Redesigning a nanobody against the iron-sulfur cluster assembly protein IscA from Bacillus

The target site on IscA poses a mixed chemical problem. Strands carrying leucine and threonine offer a greasy, fairly flat surface, but glutamates crowd its edges, an arginine sits within it, and a lysine and a tyrosine lie at the far side. A binder must bury nonpolar side chains while answering charges of both signs. IscA takes part in assembling iron-sulfur clusters. All structures and all changes in binding described here are computed, not measured.

Target (IscA): MFTITNAAQEVLERAIKQEQQNEDEKLYVRLAIGISSCTPQLLTLSLEEKPIRGDQVYPFDHIDILIHEDEFKYFHHKQLDYIRDALGEARFQLIKL
Starting nanobody: QVKLQESGGGLVQPGESLTLSCAVSVRILSFNVLGWYRQAPGKQREMVASIDIFFYEKYLDSVKGRFTVSRDNTKNTVKLQMNSLKPEDTAIYYCNAGKFLLRSEYDYWGQGTQVTVSS

Co-folded model of the target and the binder:
């Protein structure tokens, strides 16, 4: 099960509206996991014009999220949130449910 | 094929400004991060500035307040405004675009543009 908070959805919807070429253009939000030897499981976000083979589309009220099927295990029982850290910096985080 | 092409480098006096531009052959909204690196002779390449799809900017401490990175998704360009240039800013500046997909990191680099600040 994968969910998203209203706060995260509002930020992502605003980003899509800023990047659309026109109101009819469909943009998707890709969630992916970056991996390095020093920092495992880094959450990454990008915008996409269309799904690729193996993508699953997760529709929410105002946005569509792409997660590739090879990466489902990293998002299982997770919630995407947008929160401020201890230093006051706003960021996206995956929260374990 | 993704191609990045820098422009705007040159020879300037200390205290002057330059604007670097990077033209990207595809829409830049699909990259997780875009930015600028530099490499001076005999030194390792270092990150100078970066900007993500949410317009969050990061800077090398020595350039904060003097350099500004920006992106224009309609023109598929990334720019670096460099003000108050110092001789220690002399380097080849490289445009970089990064994407993570399927547990792989894809980095794309331009060929670089020389910035020389005379002493």
């Amino acid at each position: 099960m994968f969910t998203i908070t209203n706060a995260a959805q509002e930020v992502l919807e605003r980003a899509i509206k800023q990047e659309q070429q026109n109101e009819d253009e469909k943009l998707y939000v890709r969630l992916a996991i970056g991996i390095s030897s020093c920092t495992p499981q880094l959450l990454t976000l990008s915008l996409e014009e269309k799904p690729i083979r193996g993508d699953q589309v997760y529709p929410f009220d105002h946005i569509d999220i792409l997660i590739h099927e090879d990466e489902f295990k990293y998002f299982h029982h997770k919630q995407l949130d947008y929160i401020r850290d201890a230093l006051g910096e706003a960021r996206f985080q995956l929260i374990k449910l | 094929q993704v191609k990045l092409q820098e422009s705007g480098g040159g020879l300037v006096q200390p205290g002057e400004s330059l604007t670097l531009s990077c033209a990207v052959s595809v829409r830049i909204l699909s990259f997780n991060v875009l930015g600028w690196y530099r490499q001076a002779p005999g030194k390792q390449r270092e990150m100078v500035a970066s900007i993500d799809i949410f317009f969050y900017e990061k800077y090398l401490d020595s350039v904060k307040g003097r350099f500004t990175v920006s992106r224009d998704n309609t023109k598929n360009t990334v720019k670096l405004q460099m003000n108050s240039l110092k001789p220690e800013d002399t380097a080849i500046y490289y445009c970089n675009a990064g994407k993570f997909l399927l547990r792989s990191e894809y980095d794309y680099w331009g060929q670089g543009t020389q910035v020389t600040v005379s002493s």

Residues are numbered sequentially along each chain. In the starting model, CDR1 of the binder brings Arg27 to the target's Glu25 and Glu49, and Leu29 pairs backbone to backbone with Leu47. CDR2 sets Ile53 and Phe54 against Leu45. CDR3 places Lys99 by Glu48, Phe100 on Gly34 and Thr44, and Leu101 to Arg103 across Arg30, His68, Glu71 and Tyr74.

1. The first mutant carries S30N in CDR1. Ser30 only grazes the target's Ser46, Leu47 and Glu48. Predicted binding is essentially unchanged, and the starting design remains the working design. Asn30 grazes the same three residues, while the binder's Asn32 now rests on Thr44 and Lys99 hydrogen-bonds to Ser46. Position 30 probably lies too far out for a modest change in size to matter.

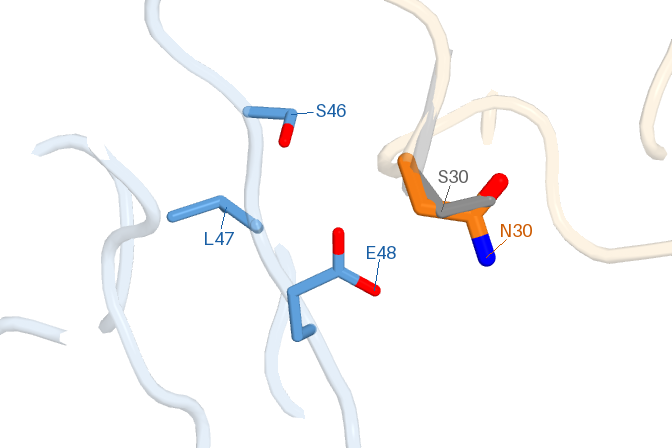
Close-up of S30N, with the old side chain in gray, the new one in orange and the target's Ser46, Leu47 and Glu48 in blue. Throughout, dashed lines are the polar contacts of just the one model drawn; the text follows the consensus of the predictions, so the two can differ.

2. This mutant combines S30I/N32Y in CDR1 with L101Y/L102N in CDR3. Ser30 grazes the strand, and the Asn32 side chain hydrogen-bonds to the backbone of Leu45. Leu101 lies on Arg30, and Leu102 covers His68 while its backbone bonds to Glu71. The mutant is expected to be a far weaker binder and is set aside. Its position on the target cannot be modelled reliably, so no new contacts can be read. The larger Tyr32 may crowd the strand, but the replacements are not separated.

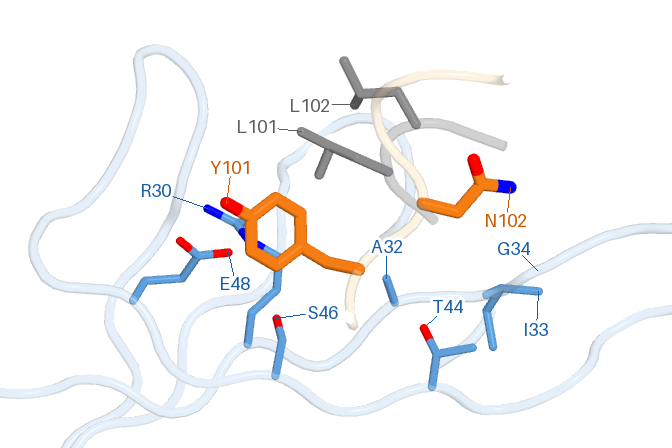
Close-up of L101Y and L102N laid onto the earlier design's pose, with the target's Arg30, Thr44, Ser46 and Glu48 among the residues drawn.

3. Here V33I joins F54L in CDR2 and F100Y/L102G in CDR3. Val33 has no steady target contact; Phe54 fills a pocket of Leu12, Ala15, Leu45 and Phe92; Phe100 covers Gly34 and Thr44; Leu102 touches His68 and Glu71. Computed binding goes up, and this becomes the working design. Leu54 keeps only Phe92, Tyr100 holds its place, and Gly102 merely grazes His68, Asp70 and Glu71. Elsewhere, Asn32 gains Thr44 and Tyr56 reaches the backbone of Ala90. Tyrosine's added hydroxyl may suit the polar surroundings of Thr44, though no single replacement can claim the gain.

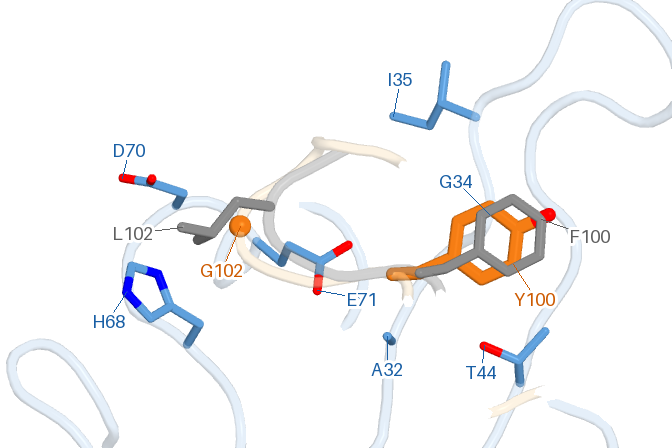
Close-up of F100Y and L102G, with the target's Gly34, Thr44, His68 and Glu71 among the residues drawn.

4. The replacements are R27Y/L29G in CDR1, I53L in CDR2 and G102S in CDR3. Arg27 forms salt bridges with Glu25 and Glu49, and its side chain bonds to the backbone of Glu19. Leu29 pairs with Leu47, Ile53 covers Leu45 and Ser46, and Gly102 grazes the His68 to Glu71 region. The mutant ranks far lower, so the working design stands. The model gives no dependable placement. Loss of arginine's positive charge beside several glutamates is a likely contributor, but the other three replacements remain entangled with it.

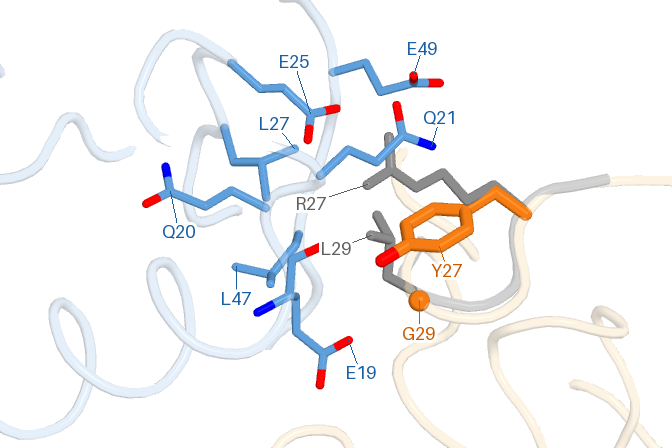
Close-up of R27Y and L29G laid onto the earlier design's pose, with the target's Glu19, Glu25, Leu47 and Glu49 among the residues drawn.

5. A single CDR3 replacement, L101V, trims a side chain that rests on the target's Arg30, Ile52 and His68. The mutant is a better predicted binder and becomes the working design. Val101 keeps Arg30 and His68 but gives up Ile52, the backbone of neighbouring Gly102 now bonds to Glu71, and Ile53 leaves Ser46. The smaller valine may let the loop settle closer to the target.

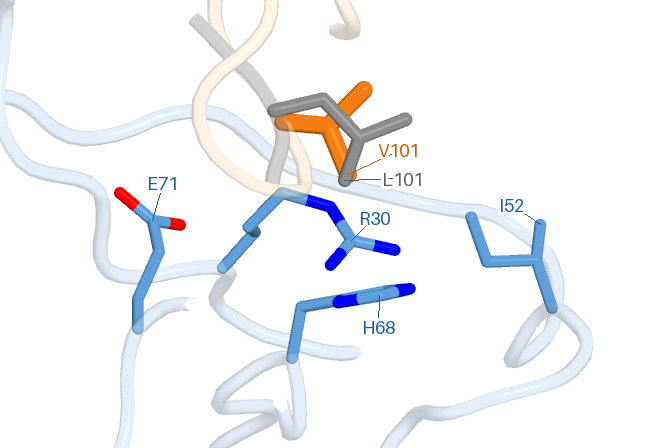
Close-up of L101V, with the target's Arg30, Ile52, His68 and Glu71 drawn.

6. F55L in CDR2 is combined with V101P/G102R/R103G in CDR3. Phe55 grazes Glu19, Val101 covers Arg30 and His68, and the Gly102 backbone bonds to Glu71. Arg103 lies over Asp70, Glu71 and Tyr74, uncomfortably close to the like-charged Lys73. Predicted binding is far weaker, and the mutant is not kept. No trustworthy arrangement emerges. Proline's rigidity may disturb the CDR3 loop, although the grouped changes prevent a firm assignment.

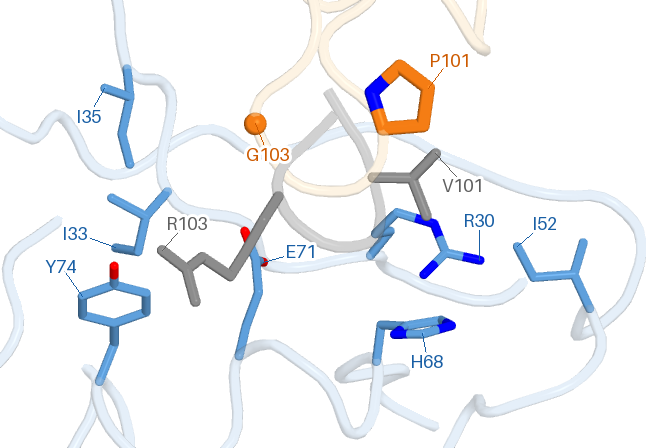
Close-up of R103G and V101P, with the target's Arg30, His68, Glu71 and Tyr74 among the residues drawn.

7. This mutant pairs I53V in CDR2 with R103E in CDR3. Ile53 covers Leu45 and Leu47; Arg103 touches Asp70, Glu71 and Tyr74 with its charge near that of Lys73. The mutant ranks higher and is carried forward as the working design. Val53 keeps both leucines, while Glu103 forms a salt bridge with Lys73 and both hydrogen-bonds to and rests on Tyr74. Swapping a like charge for an opposite one beside the lysine plausibly helps, though I53V arrives with it.

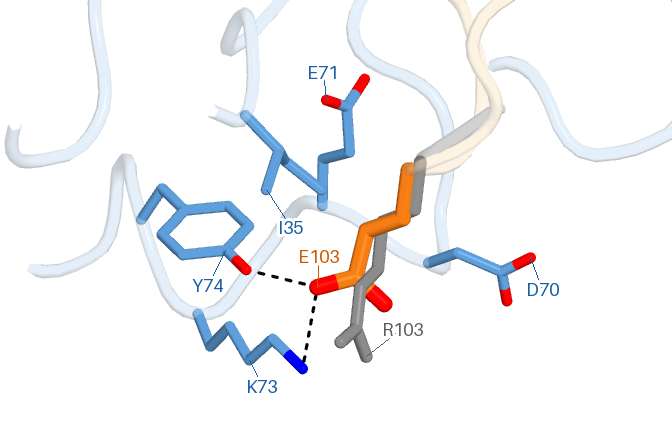
Close-up of R103E, with the target's Asp70, Glu71, Lys73 and Tyr74 among the residues drawn.

8. The replacements are S30I, V53N/L54K in CDR2 and E103W in CDR3. Ser30 grazes the strand, Val53 covers Leu45 and Leu47, Leu54 sits on Phe92, and Glu103 engages Lys73 and Tyr74. The mutant is expected to be a much weaker binder, and the working design is retained. Ile30 still only grazes. Asn53 bonds to the backbone of Leu45, Lys54 pairs with Glu19, and Trp103 shifts to Ser36 and Asp70. Contacts of Asn32, Tyr100 and Gly102 are lost as well. Polar side chains at 53 and 54 probably fit the greasy patch poorly, even with new polar bonds.

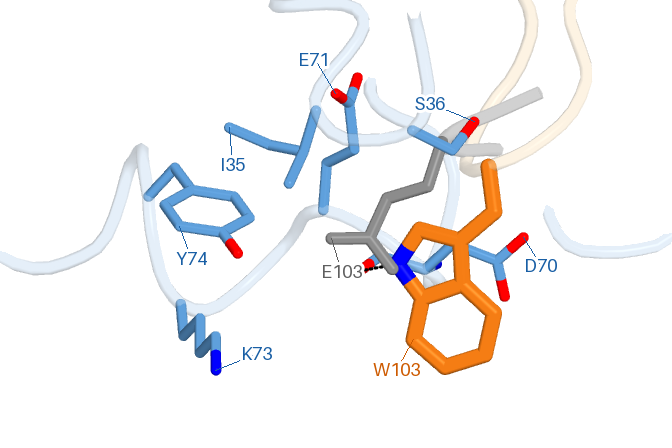
Close-up of E103W, with the target's Ser36, Asp70, Lys73 and Tyr74 among the residues drawn.

9. L29G/S30D/N32Y in CDR1 accompany V101L in CDR3. Leu29 pairs with and covers Leu47, Ser30 grazes Glu48 and its neighbours, Asn32 bonds to Thr44 and the backbone of Leu45, and Val101 lies on Arg30 and His68. Computed binding goes down sharply, leaving the working design in place. The mutant has no reliable modelled placement. Asp30 would put a negative charge near Glu48, one possible cause among four changes.

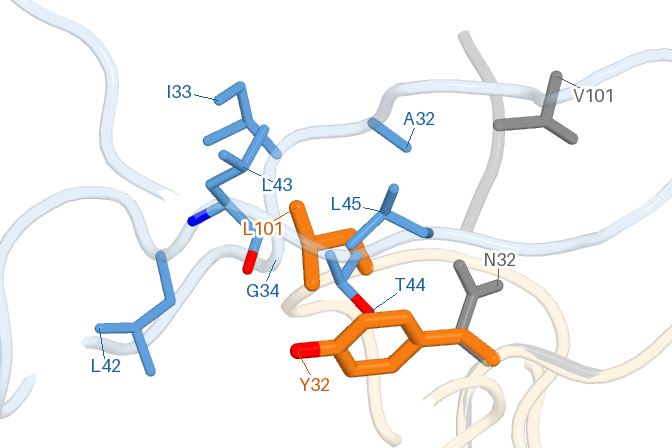
Close-up of V101L and N32Y laid onto the earlier design's pose, with the target's Gly34, Thr44 and Leu45 among the residues drawn.

10. L29A stands alone, shortening a CDR1 side chain that covers Leu47 while its backbone pairs with the same residue. The mutant ranks about level with the working design, which is not replaced. Ala29 keeps the pairing and the contact with Leu47 and adds Glu19, while Tyr56 bonds to Glu89. Because the backbone pairing survives, the larger side chain seems dispensable.

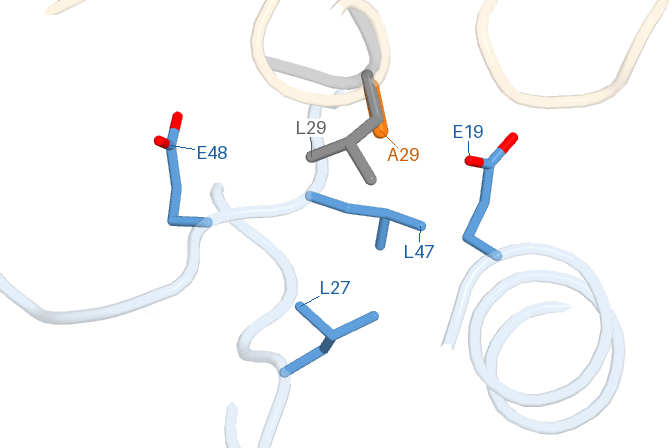
Close-up of L29A, with the target's Glu19, Leu27, Leu47 and Glu48 drawn.

11. L29W/S30D in CDR1 join Y56F in CDR2 and K99Q in CDR3. Leu29 is paired with Leu47, Ser30 grazes the strand, Tyr56 has no steady contact, and Lys99 forms a salt bridge with Glu48 despite the nearby Arg30. Predicted binding is far weaker, and the mutant is dropped. No contacts can be assigned with confidence. K99Q removes the charge that answers Glu48, which may contribute, but nothing isolates it.

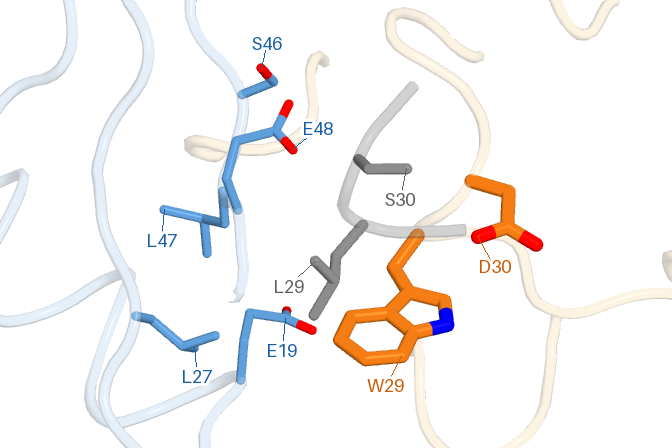
Close-up of L29W and S30D, with the target's Glu19, Leu47 and Glu48 among the residues drawn.

12. E103G is made by itself in CDR3, where Glu103 forms a salt bridge with Lys73 and contacts Tyr74. The mutant is a poorer predicted binder, and the working design keeps Glu103. Gly103 only grazes Glu71, and Val53 loses Leu47. With no side chain, glycine cannot answer the lysine's charge, which probably accounts for the loss.

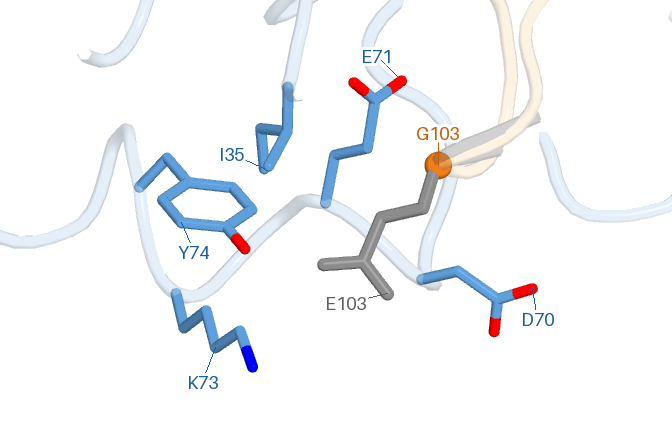
Close-up of E103G, with the target's Glu71, Lys73 and Tyr74 among the residues drawn.

13. R27N/N32S in CDR1 are combined with Y56W in CDR2 and G102H in CDR3. Arg27 bridges to Glu25 and Glu49, Asn32 bonds to Thr44 and the backbone of Leu45, Tyr56 lacks a steady contact, and the Gly102 backbone bonds to Glu71. The mutant ranks far lower and is not adopted. Its placement is too uncertain to describe. Asn27 is neutral and shorter than arginine, so weaker pairing with the glutamates is a reasonable partial explanation.

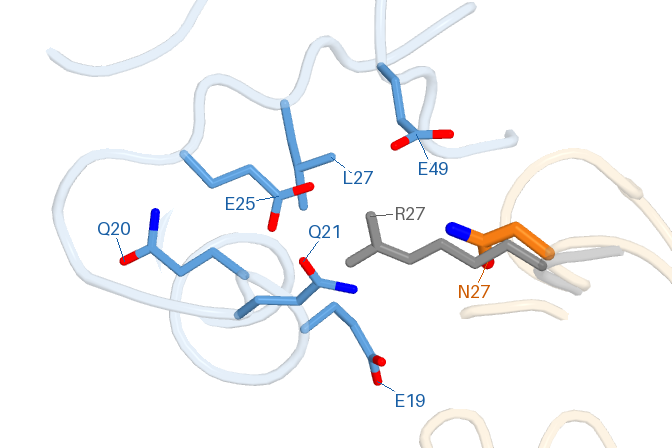
Close-up of R27N laid onto the earlier design's pose, with the target's Glu19, Gln21, Glu25 and Glu49 among the residues drawn.

14. L29A/F31L in CDR1 come with Y56K/E57T in CDR2. Leu29 pairs with Leu47, Phe31 grazes Leu45 and Ser46, and neither Tyr56 nor Glu57 holds a steady contact. Predicted binding is stronger, making this the new working design. Ala29 keeps Leu47 and adds Glu19, Leu31 grazes Ser46, and Lys56 bonds to the backbone of Ala90. Thr57 stays free, Arg27 gains a salt bridge with Glu19, and Leu54 gains Leu45. Since L29A alone changes little, the benefit probably needs the other replacements; the more positive CDR2 may suit this glutamate-rich surface.

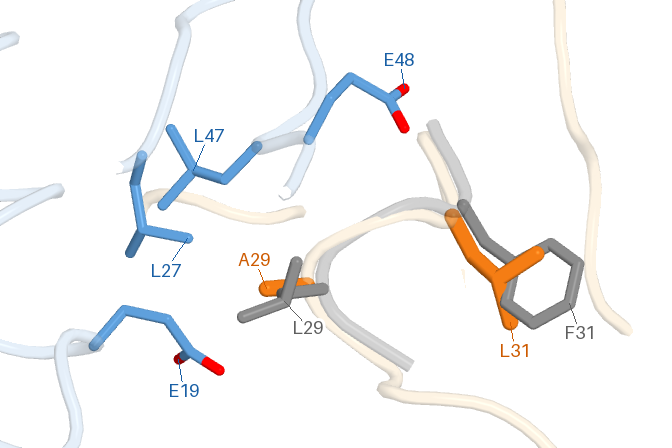
Close-up of L29A and F31L, with the target's Glu19, Leu27, Leu47 and Glu48 drawn.

15. A29Q is joined by V101Q/E103N/E105S in CDR3. Ala29 touches Glu19 and pairs with Leu47, Val101 covers Arg30 and His68, Glu103 engages Ile35, Lys73 and Tyr74, and Glu105 grazes Ile35. Computed binding goes down, so the working design is unchanged. Gln29 preserves its contacts, but Gln101 trades His68 for Ile52, Asn103 only grazes its surroundings, and Ser105 touches nothing steadily. Arg27 loses Glu19, and Gly102 loses its bond to Glu71. The neutral Asn103 cannot replace the salt bridge to Lys73, a likely part of the decline.

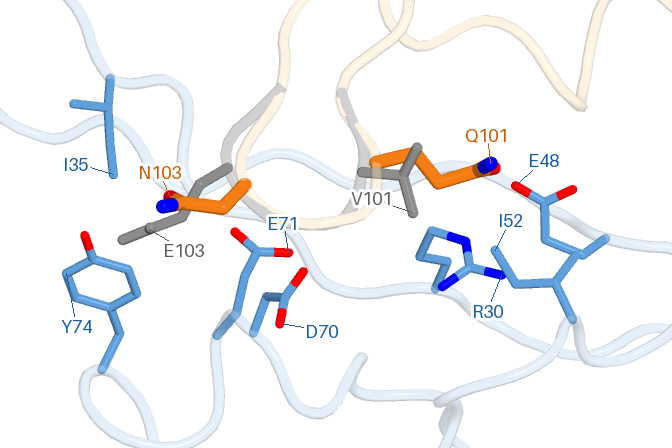
Close-up of E103N and V101Q, with the target's Arg30, Ile52, Glu71 and Tyr74 among the residues drawn.

16. The replacements are I28Q in CDR1, F55G in CDR2 and E103G/D107E in CDR3. Ile28 and Asp107 have no steady contact, Phe55 rests on Gln18, and Glu103 holds Lys73 and Tyr74. The mutant is predicted to bind about as well as the working design, which is kept. Gly55 touches nothing steadily, Gly103 grazes Glu71, and Gln28 and Glu107 remain free. Asn73 no longer rests on Glu19, nor Val101 on His68. These losses do not explain the level result; another replacement may compensate.

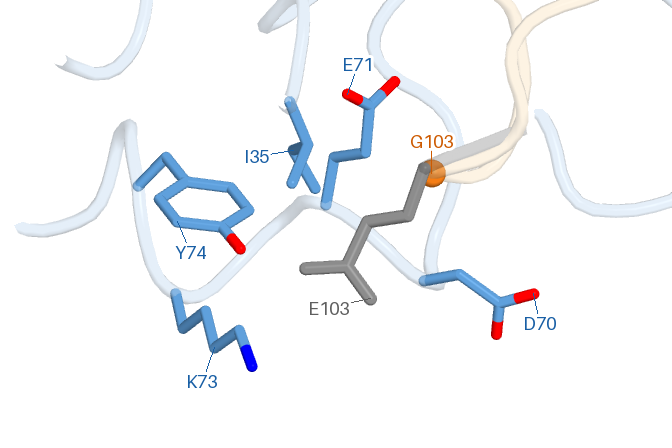
Close-up of E103G, with the target's Glu71, Lys73 and Tyr74 among the residues drawn.

17. R27Y in CDR1 is paired with L54V in CDR2. Arg27 forms salt bridges with Glu19, Glu25 and Glu49, and Leu54 covers Leu45 and Phe92. The mutant is expected to be a far weaker binder, and the working design stands. Tyr27 still bonds to the backbone of Glu19 and rests on Leu27, but its salt bridges are gone. Val54 keeps only Phe92, and Val101 leaves His68. Asn32 gains a contact with Leu45 and Arg71 a salt bridge with Glu19, evidently without making up the difference. Tyrosine's lack of positive charge is the likeliest reason, with L54V a possible contributor.

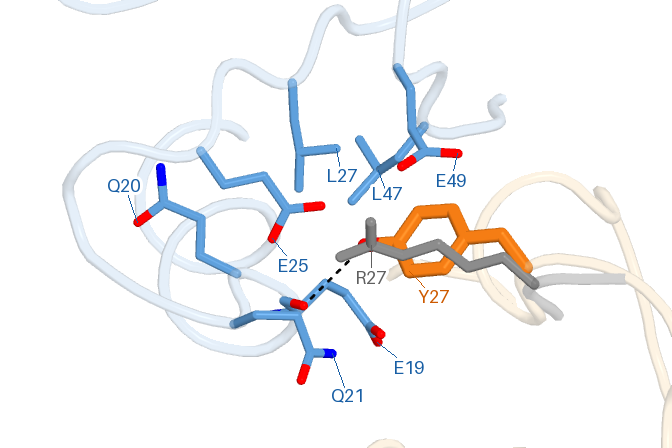
Close-up of R27Y, with the target's Glu19, Glu25, Leu27 and Glu49 among the residues drawn.

The best design overall is mutant 14, predicted to bind far more strongly than the starting nanobody, with a confidently modelled interface.

Final nanobody: QVKLQESGGGLVQPGESLTLSCAVSVRIASLNILGWYRQAPGKQREMVASIDVLFKTKYLDSVKGRFTVSRDNTKNTVKLQMNSLKPEDTAIYYCNAGKYVGESEYDYWGQGTQVTVSS

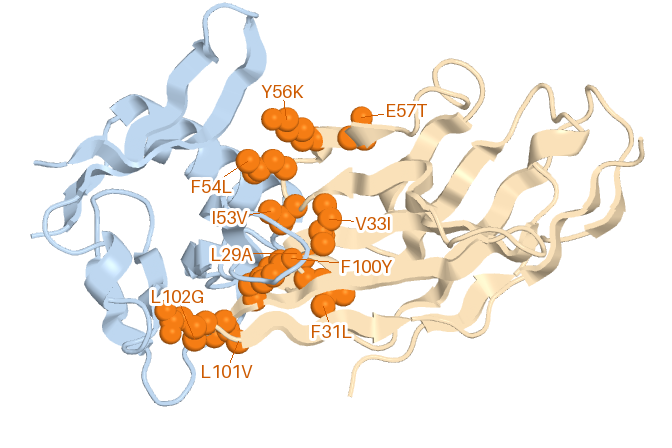
The whole final complex, with the target in pale blue, the binder in pale orange and the side chains that differ from the start as orange spheres.

What this target wants from a binder

The predictions favor a positive CDR1 edge, a compact nonpolar center and a CDR3 that matches charge locally. Arg27 faces Glu19, Glu25 and Glu49; tyrosine and asparagine there appear only in much weaker mutants, always alongside other changes. At 29, alanine suffices while the backbone pairs with Leu47. Asn32 serves Thr44 and Leu45, and its replacement by tyrosine or serine occurs only in failing groups. Position 30 tolerates asparagine, but aspartate near Glu48 looks risky.

In CDR2, small or medium nonpolar side chains suit 53 and 54, against Leu45, Leu47 and Phe92. Lysine at 56 is promising but untested alone. In CDR3, Lys99 answers Glu48, and Tyr100 covers Gly34 and Thr44. Valine at 101 is better supported than leucine, having been compared directly. Gly102 lets the backbone reach Glu71, and bulkier residues there appear only in poor combinations. Glutamate at 103 suits Lys73 and Tyr74; removing it alone weakens predicted binding, though one combined mutant tolerates its loss. The main things to avoid are losing positive charge beside the glutamates, placing like charges together, and putting polar groups over the leucines.